# Nanobody replacements against a SnoaL-like protein

The target was a SnoaL-like domain-containing protein from an unclassified Rhodococcus.

Target sequence: MMTVPSSVTRLEAAINSHNAEEIAACFSLDYVSEVPQYPVRNFIGRETVERNWTKLLARTPDLRARVLRSAINGGEVWSEWEMEGSTTDGAPAVIAGPVIWRTDADGLISWARFYLDPVTSDPTPLP

Starting nanobody (numbered sequentially along the chain): DVQLVESGGGLVQPGGSLRLSCAASESISSKDFLAWYRQGPGEQRELVAVILDNITPIYADSVKGRFTISRDNAKNMVYLLMSNLRPEDTAVYYCNRYNKSPWGQGTQVTVSS

Computed backbone of the complex, before any changes:
């Protein structure tokens, strides 16, 4: 019994290699990306994965990612992520949230719902 | 197996509009992605639009803002409304369940002055 789905460990390792081409290789050619909190960011295609991660890695060259937990539900892979680093001007950068995806027959991510969002470095406490 | 039959293609001038239809032989699960692909002369088939029941439709950059995909589960239909058509949109258009076979015959769209 796998404790962490292989698509999750593969993407985590690819992000931590800081290689956008390796990150994009975790995704299918016709990958469908959904960003429910910001639907204007939805896209199709592995090429856009590579472009987007190239930009993110350039802005945060020390970015490290880790998966806190994962699960499989009805053929969907759920994972909770935390990514930390610094922007090139020295400000802290933290991105966190769950991601839900499906894989194709080759084990590549073919569709994902990304709920990753920047974490405010100085949040106001709830009352 | 669900059979998907495309129709609505034709000859249209640049800037024109067409509405493609896709009839499914039986109910399609709300969890299935429904998609339009196209294949131009000598080219590989490419995904241009995809829709899930509960999600905003998603488009390839080449058609974003010009094409609209929709689905009507009660009628087992998927549609592609194409507007502001360009010569590079000339292709055979296919409807399919995303990443699934088999492919139908497709419907030819030709954009020519």
């Amino acid at each position: 019994m796998m404790t962490v789905p292989s698509s999750v460990t593969r993407l985590e390792a690819a992000i931590n290699s800081h290689n956008a081409e390796e990150i994009a290789a975790c995704f299918s050619l016709d990958y469908v990306s959904e960003v429910p909190q910001y639907p204007v960011r939805n896209f199709i295609g592995r090429e856009t994965v590579e472009r987007n991660w190239t930009k993110l890695l350039a802005r945060t060259p020390d970015l490290r990612a880790r998966v806190l937990r994962s699960a499989i539900n009805g053929g969907e892979v759920w994972s909770e992520w935390e990514m930390e680093g610094s922007t090139t001007d020295g400000a802290p950068a933290v991105i966190a949230g769950p991601v839900i995806w499906r894989t194709d027959a080759d084990g590549l991510i073919s569709w994902a719902r990304f709920y990753l969002d920047p974490v405010t470095s100085d949040p106001t406490p709830l009352p | 197996d669900v059979q998907l039959v495309e129709s609505g293609g034709g000859l249209v001038q640049p800037g024109g509009s067409l509405r493609l239809s896709c009839a499914a032989s039986e109910s399609i699960s709300s969890k299935d992605f429904l998609a339009w692909y196209r294949q131009g002369p000598g080219e590989q088939r490419e995904l241009v639009a995809v829709i899930l029941d509960n999600i905003t439709p998603i488009y390839a950059d080449s058609v974003k803002g010009r094409f609209t995909i929709s689905r009507d589960n009660a009628k087992n239909m998927v549609y592609l409304l194409m507007s502001n058509l360009r010569p590079e949109d000339t292709a055979v258009y296919y409807c399919n369940r995303y990443n699934k076979s088999p492919w139908g015959q497709g419907t030819q769209v030709t954009v020519s002055s």

All structures and binding effects described here came from computation, not measurement.

## Step 1

Replacing isoleucine 58 with arginine in CDR2 and tyrosine 98 with phenylalanine in CDR3 was predicted to be very harmful to binding. No reliable pose emerged. In the starting design, which remained the reference, Ile58 lay against target Val32, Asn42, Phe43 and Ile44, while Tyr98 touched Val32 and hydrogen-bonded to the backbone of Asp30 and Ser110. Either a charge on that largely nonpolar patch or the missing tyrosine hydroxyl could have been responsible.

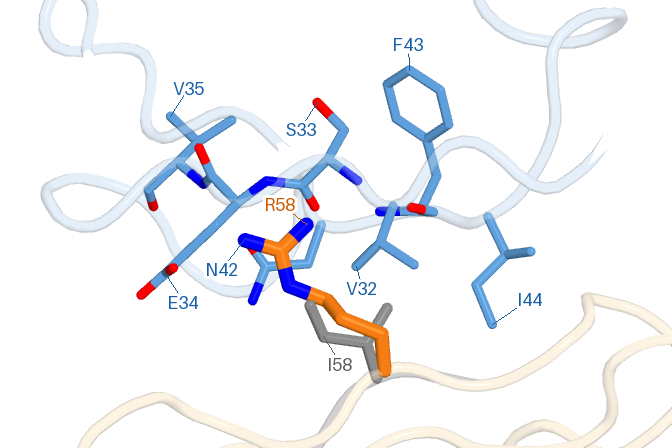
Isoleucine 58 to arginine, overlaid on the earlier pose near target Val32, Asn42, Phe43 and Ile44, with the old side chain gray, the new one orange and target residues blue. Each close-up shows one of several predicted models, with close polar atoms joined by dashes; the description keeps to bonds found in a majority of the models.

## Step 2

With phenylalanine 33 to arginine in CDR1, plus valine 50 to phenylalanine and isoleucine 58 to threonine in CDR2, the modelled complex was much looser than with the reference. The binder could not be placed with confidence. Phe33 had rested on target Trp111 and Val50 on Val32, so three hydrophobic contacts were disturbed together, and none could be blamed alone.

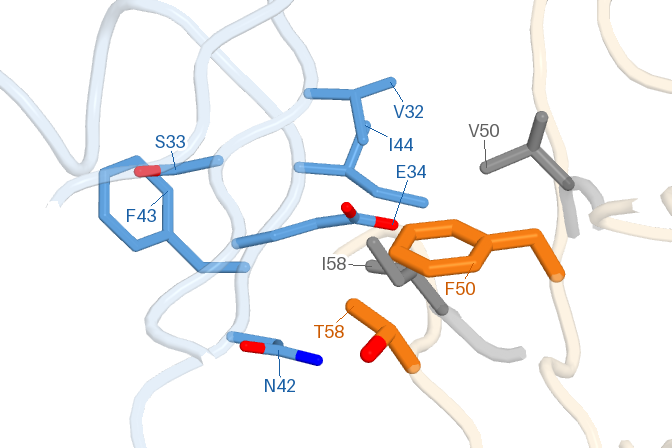
Isoleucine 58 to threonine and valine 50 to phenylalanine, near target Val32, Glu34 and Ile44.

## Step 3

The binder bearing leucine 52 to isoleucine and isoleucine 58 to asparagine, both in CDR2, fell far below the reference in predicted binding. Its pose was uncertain. Leu52 had only grazed target Trp111, making the polar amide at the well-packed position 58 the likelier cause.

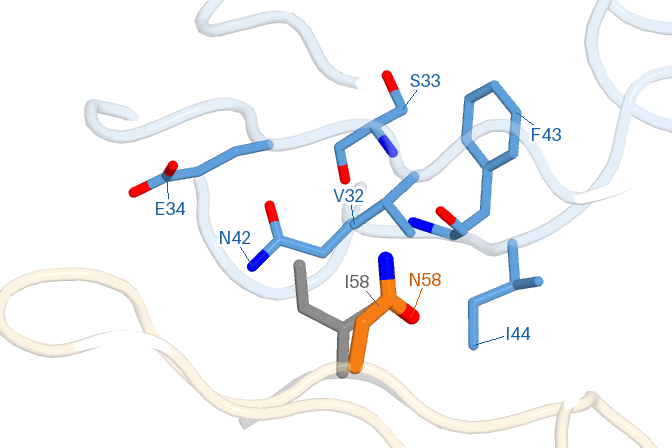
Isoleucine 58 to asparagine, overlaid on the earlier pose near target Val32, Asn42, Phe43 and Ile44.

## Step 4

Once isoleucine 58 to serine and tyrosine 59 to tryptophan were made in CDR2, the computed interaction was severely undermined. Again no dependable pose formed. Serine was probably too small and polar to cover the patch under Ile58, although the larger ring at 59, where tyrosine had just brushed target Ile44, may have contributed.

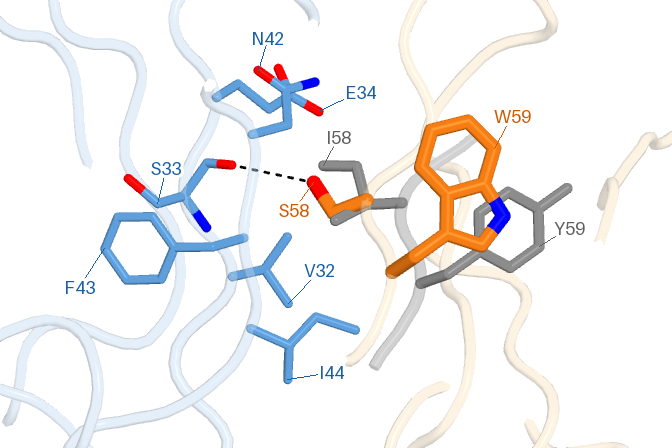
Isoleucine 58 to serine and tyrosine 59 to tryptophan, near target Asn42, Phe43 and Ile44.

## Step 5

Following lysine 31 to glutamine in CDR1, with isoleucine 55 to histidine and tyrosine 59 to valine in CDR2, predicted binding was essentially unaltered. Gln31 made a backbone hydrogen bond to target Arg102, which lysine had hardly reached. Ile55 had leaned on Glu34, whereas the polar His55 packed against and hydrogen-bonded to both Glu34 and Arg113. Val59 stayed marginal at Ile44. The added bonds brought no net gain, and the reference stood.

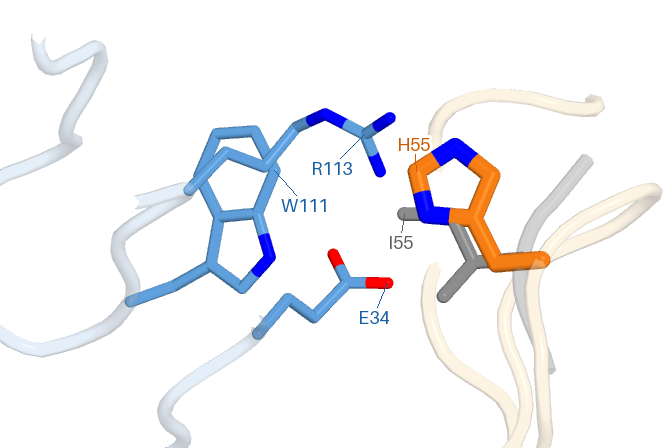
Isoleucine 55 to histidine, near target Glu34, Trp111 and Arg113.

## Step 6

For predicted binding, asparagine 99 to leucine in CDR3 was inconsequential. Asn99 had no lasting contact, while leucine settled against target Ser110. Binder Ile55 meanwhile lost its packing on Glu34, perhaps offsetting the gain. Leucine was not kept.

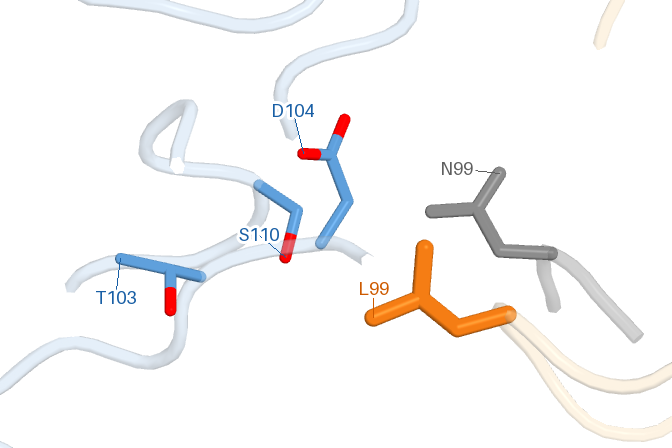
Asparagine 99 to leucine, near target Thr103, Asp104 and Ser110.

## Step 7

With aspartate 53 to proline in CDR2, the complex was predicted to be tighter than with the reference. Neither residue touched the target steadily, but neighbouring binder Leu52 gained packing against target Glu34. Proline restricts the backbone and may have held the loop in a useful shape; removing a negative charge may also have eased the approach to the glutamate. This design became the reference.

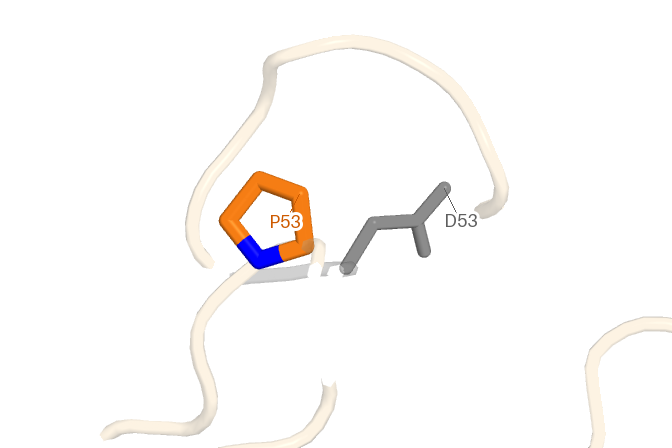
Aspartate 53 to proline, with no target residue close enough to draw.

## Step 8

The binder bearing phenylalanine 33 to methionine in CDR1, plus valine 50 to leucine and threonine 56 to lysine in CDR2, was predicted to underperform the reference by a wide margin. No credible pose was found. The contacts with target Trp111 and Val32 were still offered nonpolar side chains, so their shape may have mattered. However, the new charge at 56, where threonine had skimmed Glu34 and Asn42, could also have been the cause.

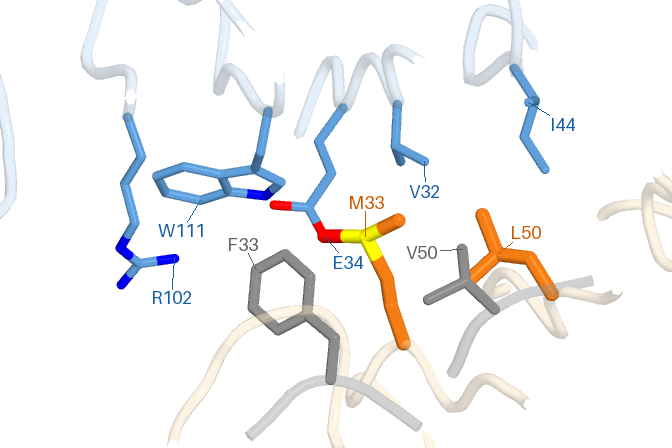
Valine 50 to leucine and phenylalanine 33 to methionine, near target Val32 and Trp111.

## Step 9

Once tyrosine 98 to histidine and lysine 100 to serine were made in CDR3, the modelled interaction was strengthened. His98 kept tyrosine's packing on target Val32 and Ser110 and its hydrogen bond to the Asp30 backbone, but lost the bond to Ser110. Binder framework Tyr37 now packed on Asp30 and hydrogen-bonded to it, possibly because the smaller ring allowed a closer approach. Position 100 made no steady contact before or after, though its share could not be separated. Both replacements entered the reference.

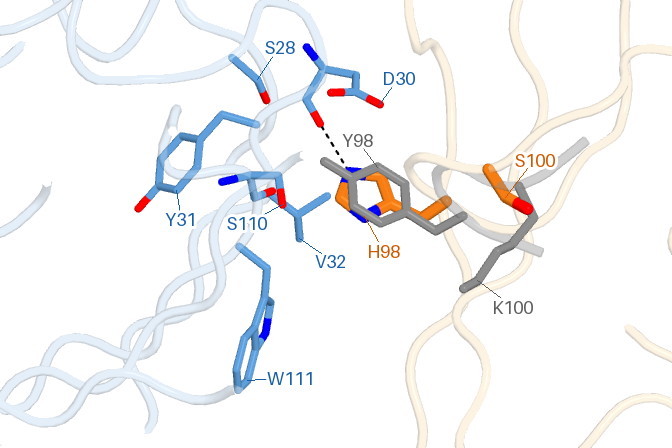
Tyrosine 98 to histidine and lysine 100 to serine, near target Asp30, Val32 and Ser110.

## Step 10

Following isoleucine 58 to leucine in CDR2 and histidine 98 to methionine in CDR3, predicted binding was sharply reduced. Leu58 still met target Asn42 and Ile44 but no longer Phe43. Met98 retained only Val32, losing Ser110 and the backbone bond to Asp30, which its side chain could not donate. Binder Tyr37 also let go of Asp30, and the salt bridge from binder Asp61 to target Arg51 disappeared. Together the replacements seemed to loosen the wider interface.

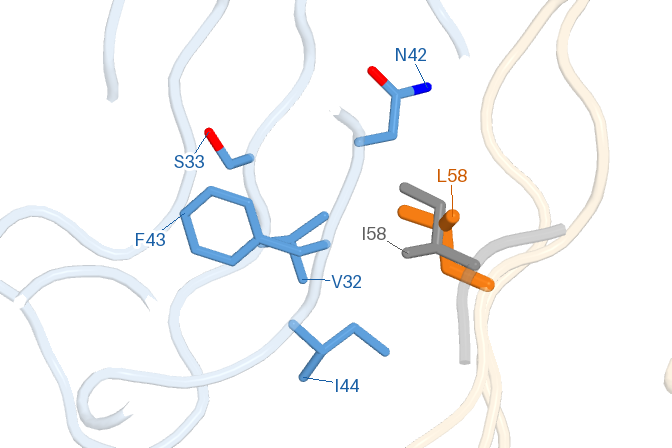
Isoleucine 58 to leucine, near target Val32, Asn42, Phe43 and Ile44.

## Step 11

Asparagine 99 to tyrosine in CDR3 was harmful to computed binding. Asn99 had lightly touched target Asp30, Asp104 and Ser110, whereas tyrosine found no stable contact. Since leucine had been tolerated in an earlier reference, the large, rigid ring may have been the difficulty.

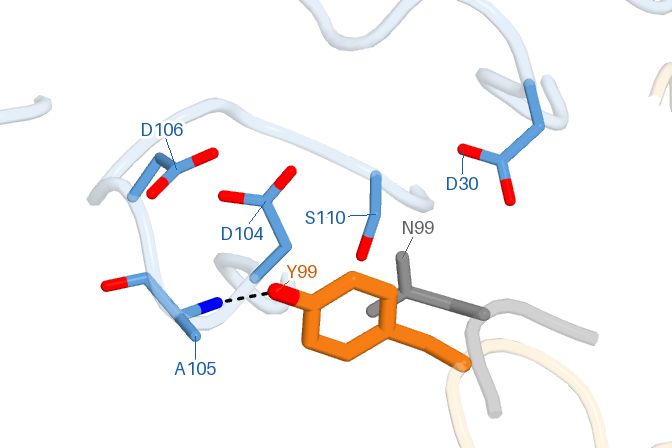
Asparagine 99 to tyrosine, near target Asp30, Asp104 and Ser110.

## Step 12

With phenylalanine 33 to aspartate, tyrosine 59 to asparagine and asparagine 99 to lysine, one in each CDR, the complex was expected to be far looser than with the reference. No trustworthy pose remained. Lysine might have suited target Asp30 and Asp104, and Tyr59 had been peripheral. A carboxylate replacing the ring against Trp111 was the likeliest cause, though it was not tested alone.

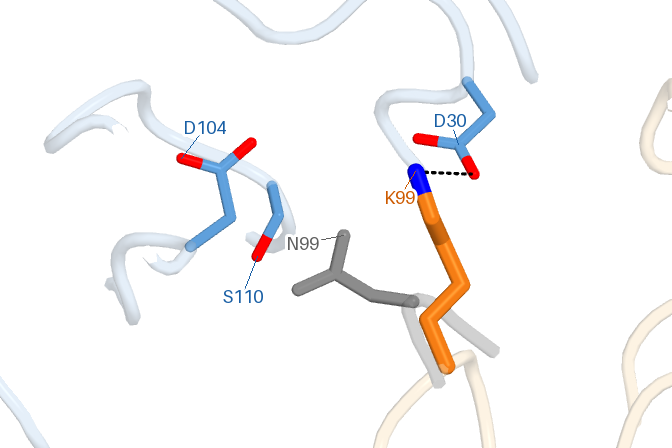
Asparagine 99 to lysine, near target Asp30, Asp104 and Ser110.

## Step 13

The binder bearing isoleucine 55 to valine in CDR2 and asparagine 99 to glycine in CDR3 was predicted to perform like the reference. The shorter Val55 scarcely reached target Glu34, and Gly99 kept only a faint contact with Asp30. Neither original side chain appeared essential, and the reference was unchanged.

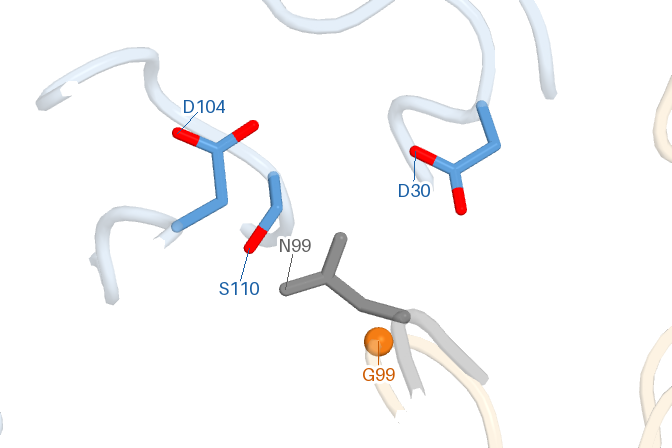
Asparagine 99 to glycine, near target Asp30, Asp104 and Ser110.

## Step 14

Once phenylalanine 33 to tyrosine in CDR1 and asparagine 99 to arginine in CDR3 were made, the predicted interaction was greatly undermined. Tyr33 kept the packing on target Trp111, added Glu34 and hydrogen-bonded to both. Arg99 turned glancing contacts into salt bridges with Asp30 and Asp104. Binder His98 lost its packing on Ser110, but the contacts did not explain so large a decline. Burying polar groups may have cost more than the new bonds returned.

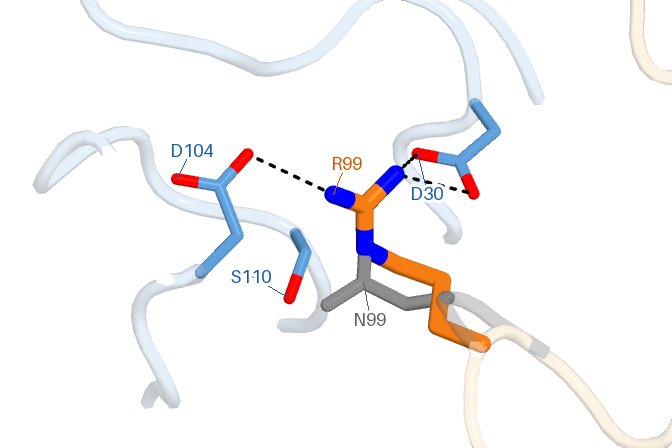
Asparagine 99 to arginine, near target Asp30, Asp104 and Ser110.

## Step 15

Following lysine 31 to serine in CDR1, computed binding was about the same. Neither side chain engaged the target consistently, suggesting that the charge mattered little here. The reference kept its lysine.

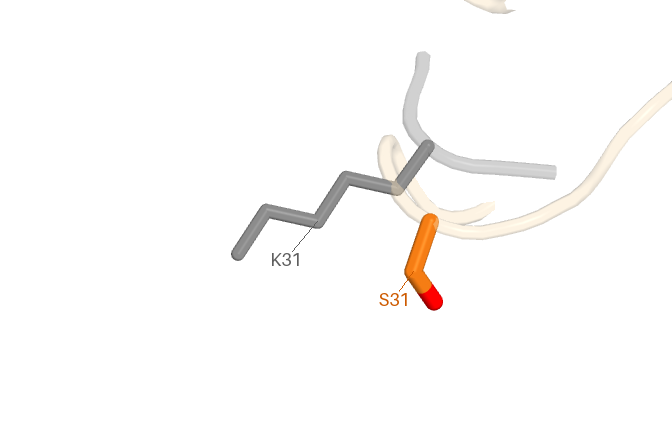
Lysine 31 to serine, with no target residue close enough to draw.

## Step 16

Leucine 34 to methionine in CDR1, proline 57 to threonine in CDR2 and serine 101 to lysine in CDR3 were together beneficial to predicted binding. None of these positions held a steady target contact before or after. Binder Asn99, however, now packed on target Asp30 and formed a backbone hydrogen bond with it. The effect was presumably indirect, perhaps through loop positioning, and could not be assigned to one replacement. All three were kept.

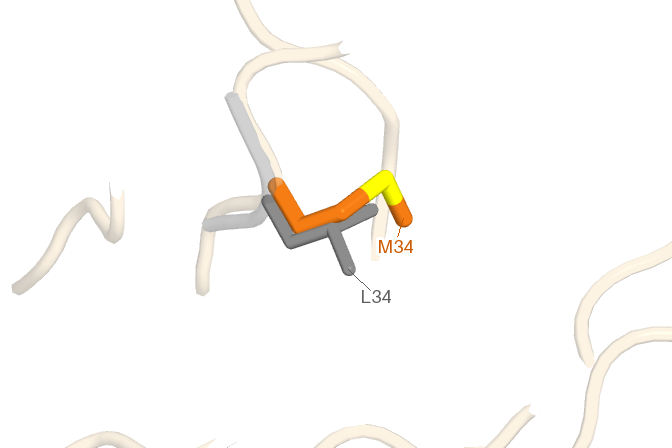
Leucine 34 to methionine, with no target residue close enough to draw.

## The final design

The design from step 16 was the best overall, with a confidently modelled interface and far better predicted binding than the start. It carried Met34, Pro53, Thr57, His98, Ser100 and Lys101.

Final sequence: DVQLVESGGGLVQPGGSLRLSCAASESISSKDFMAWYRQGPGEQRELVAVILPNITTIYADSVKGRFTISRDNAKNMVYLLMSNLRPEDTAVYYCNRHNSKPWGQGTQVTVSS

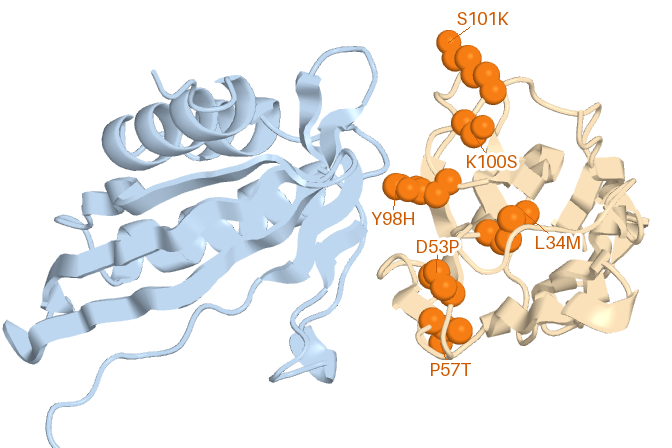
The whole final complex, with the target pale blue, the binder pale orange and side chains that differ from the start as orange spheres.

## What this target wants from a binder

The predictions favored keeping a hydrophobic set on the binder: Phe33 on target Trp111, Val50 on Val32, Ile58 on Asn42, Phe43 and Ile44, and framework Leu47 and Ala60 beside Ile44. Every design that altered 33, 50 or 58 fared far worse, even with similar side chains, although each carried other replacements too.

Around target Asp30, they favored neutral hydrogen-bonding groups: binder Tyr37, Asn99 and a polar ring at 98, where histidine accompanied a gain. Binder Asp61 supplied an acidic partner for target Arg51. Position 99 tolerated leucine or glycine, but the predictions argued against tyrosine there and gave no support to lysine or arginine, despite the nearby aspartates.

Binder positions 31 and 55 were permissive, and extra hydrogen bonds or salt bridges did not ensure a gain. The predictions instead favored loop changes with little direct contact, most clearly Pro53, that appeared to seat neighbouring residues while leaving the hydrophobic set intact.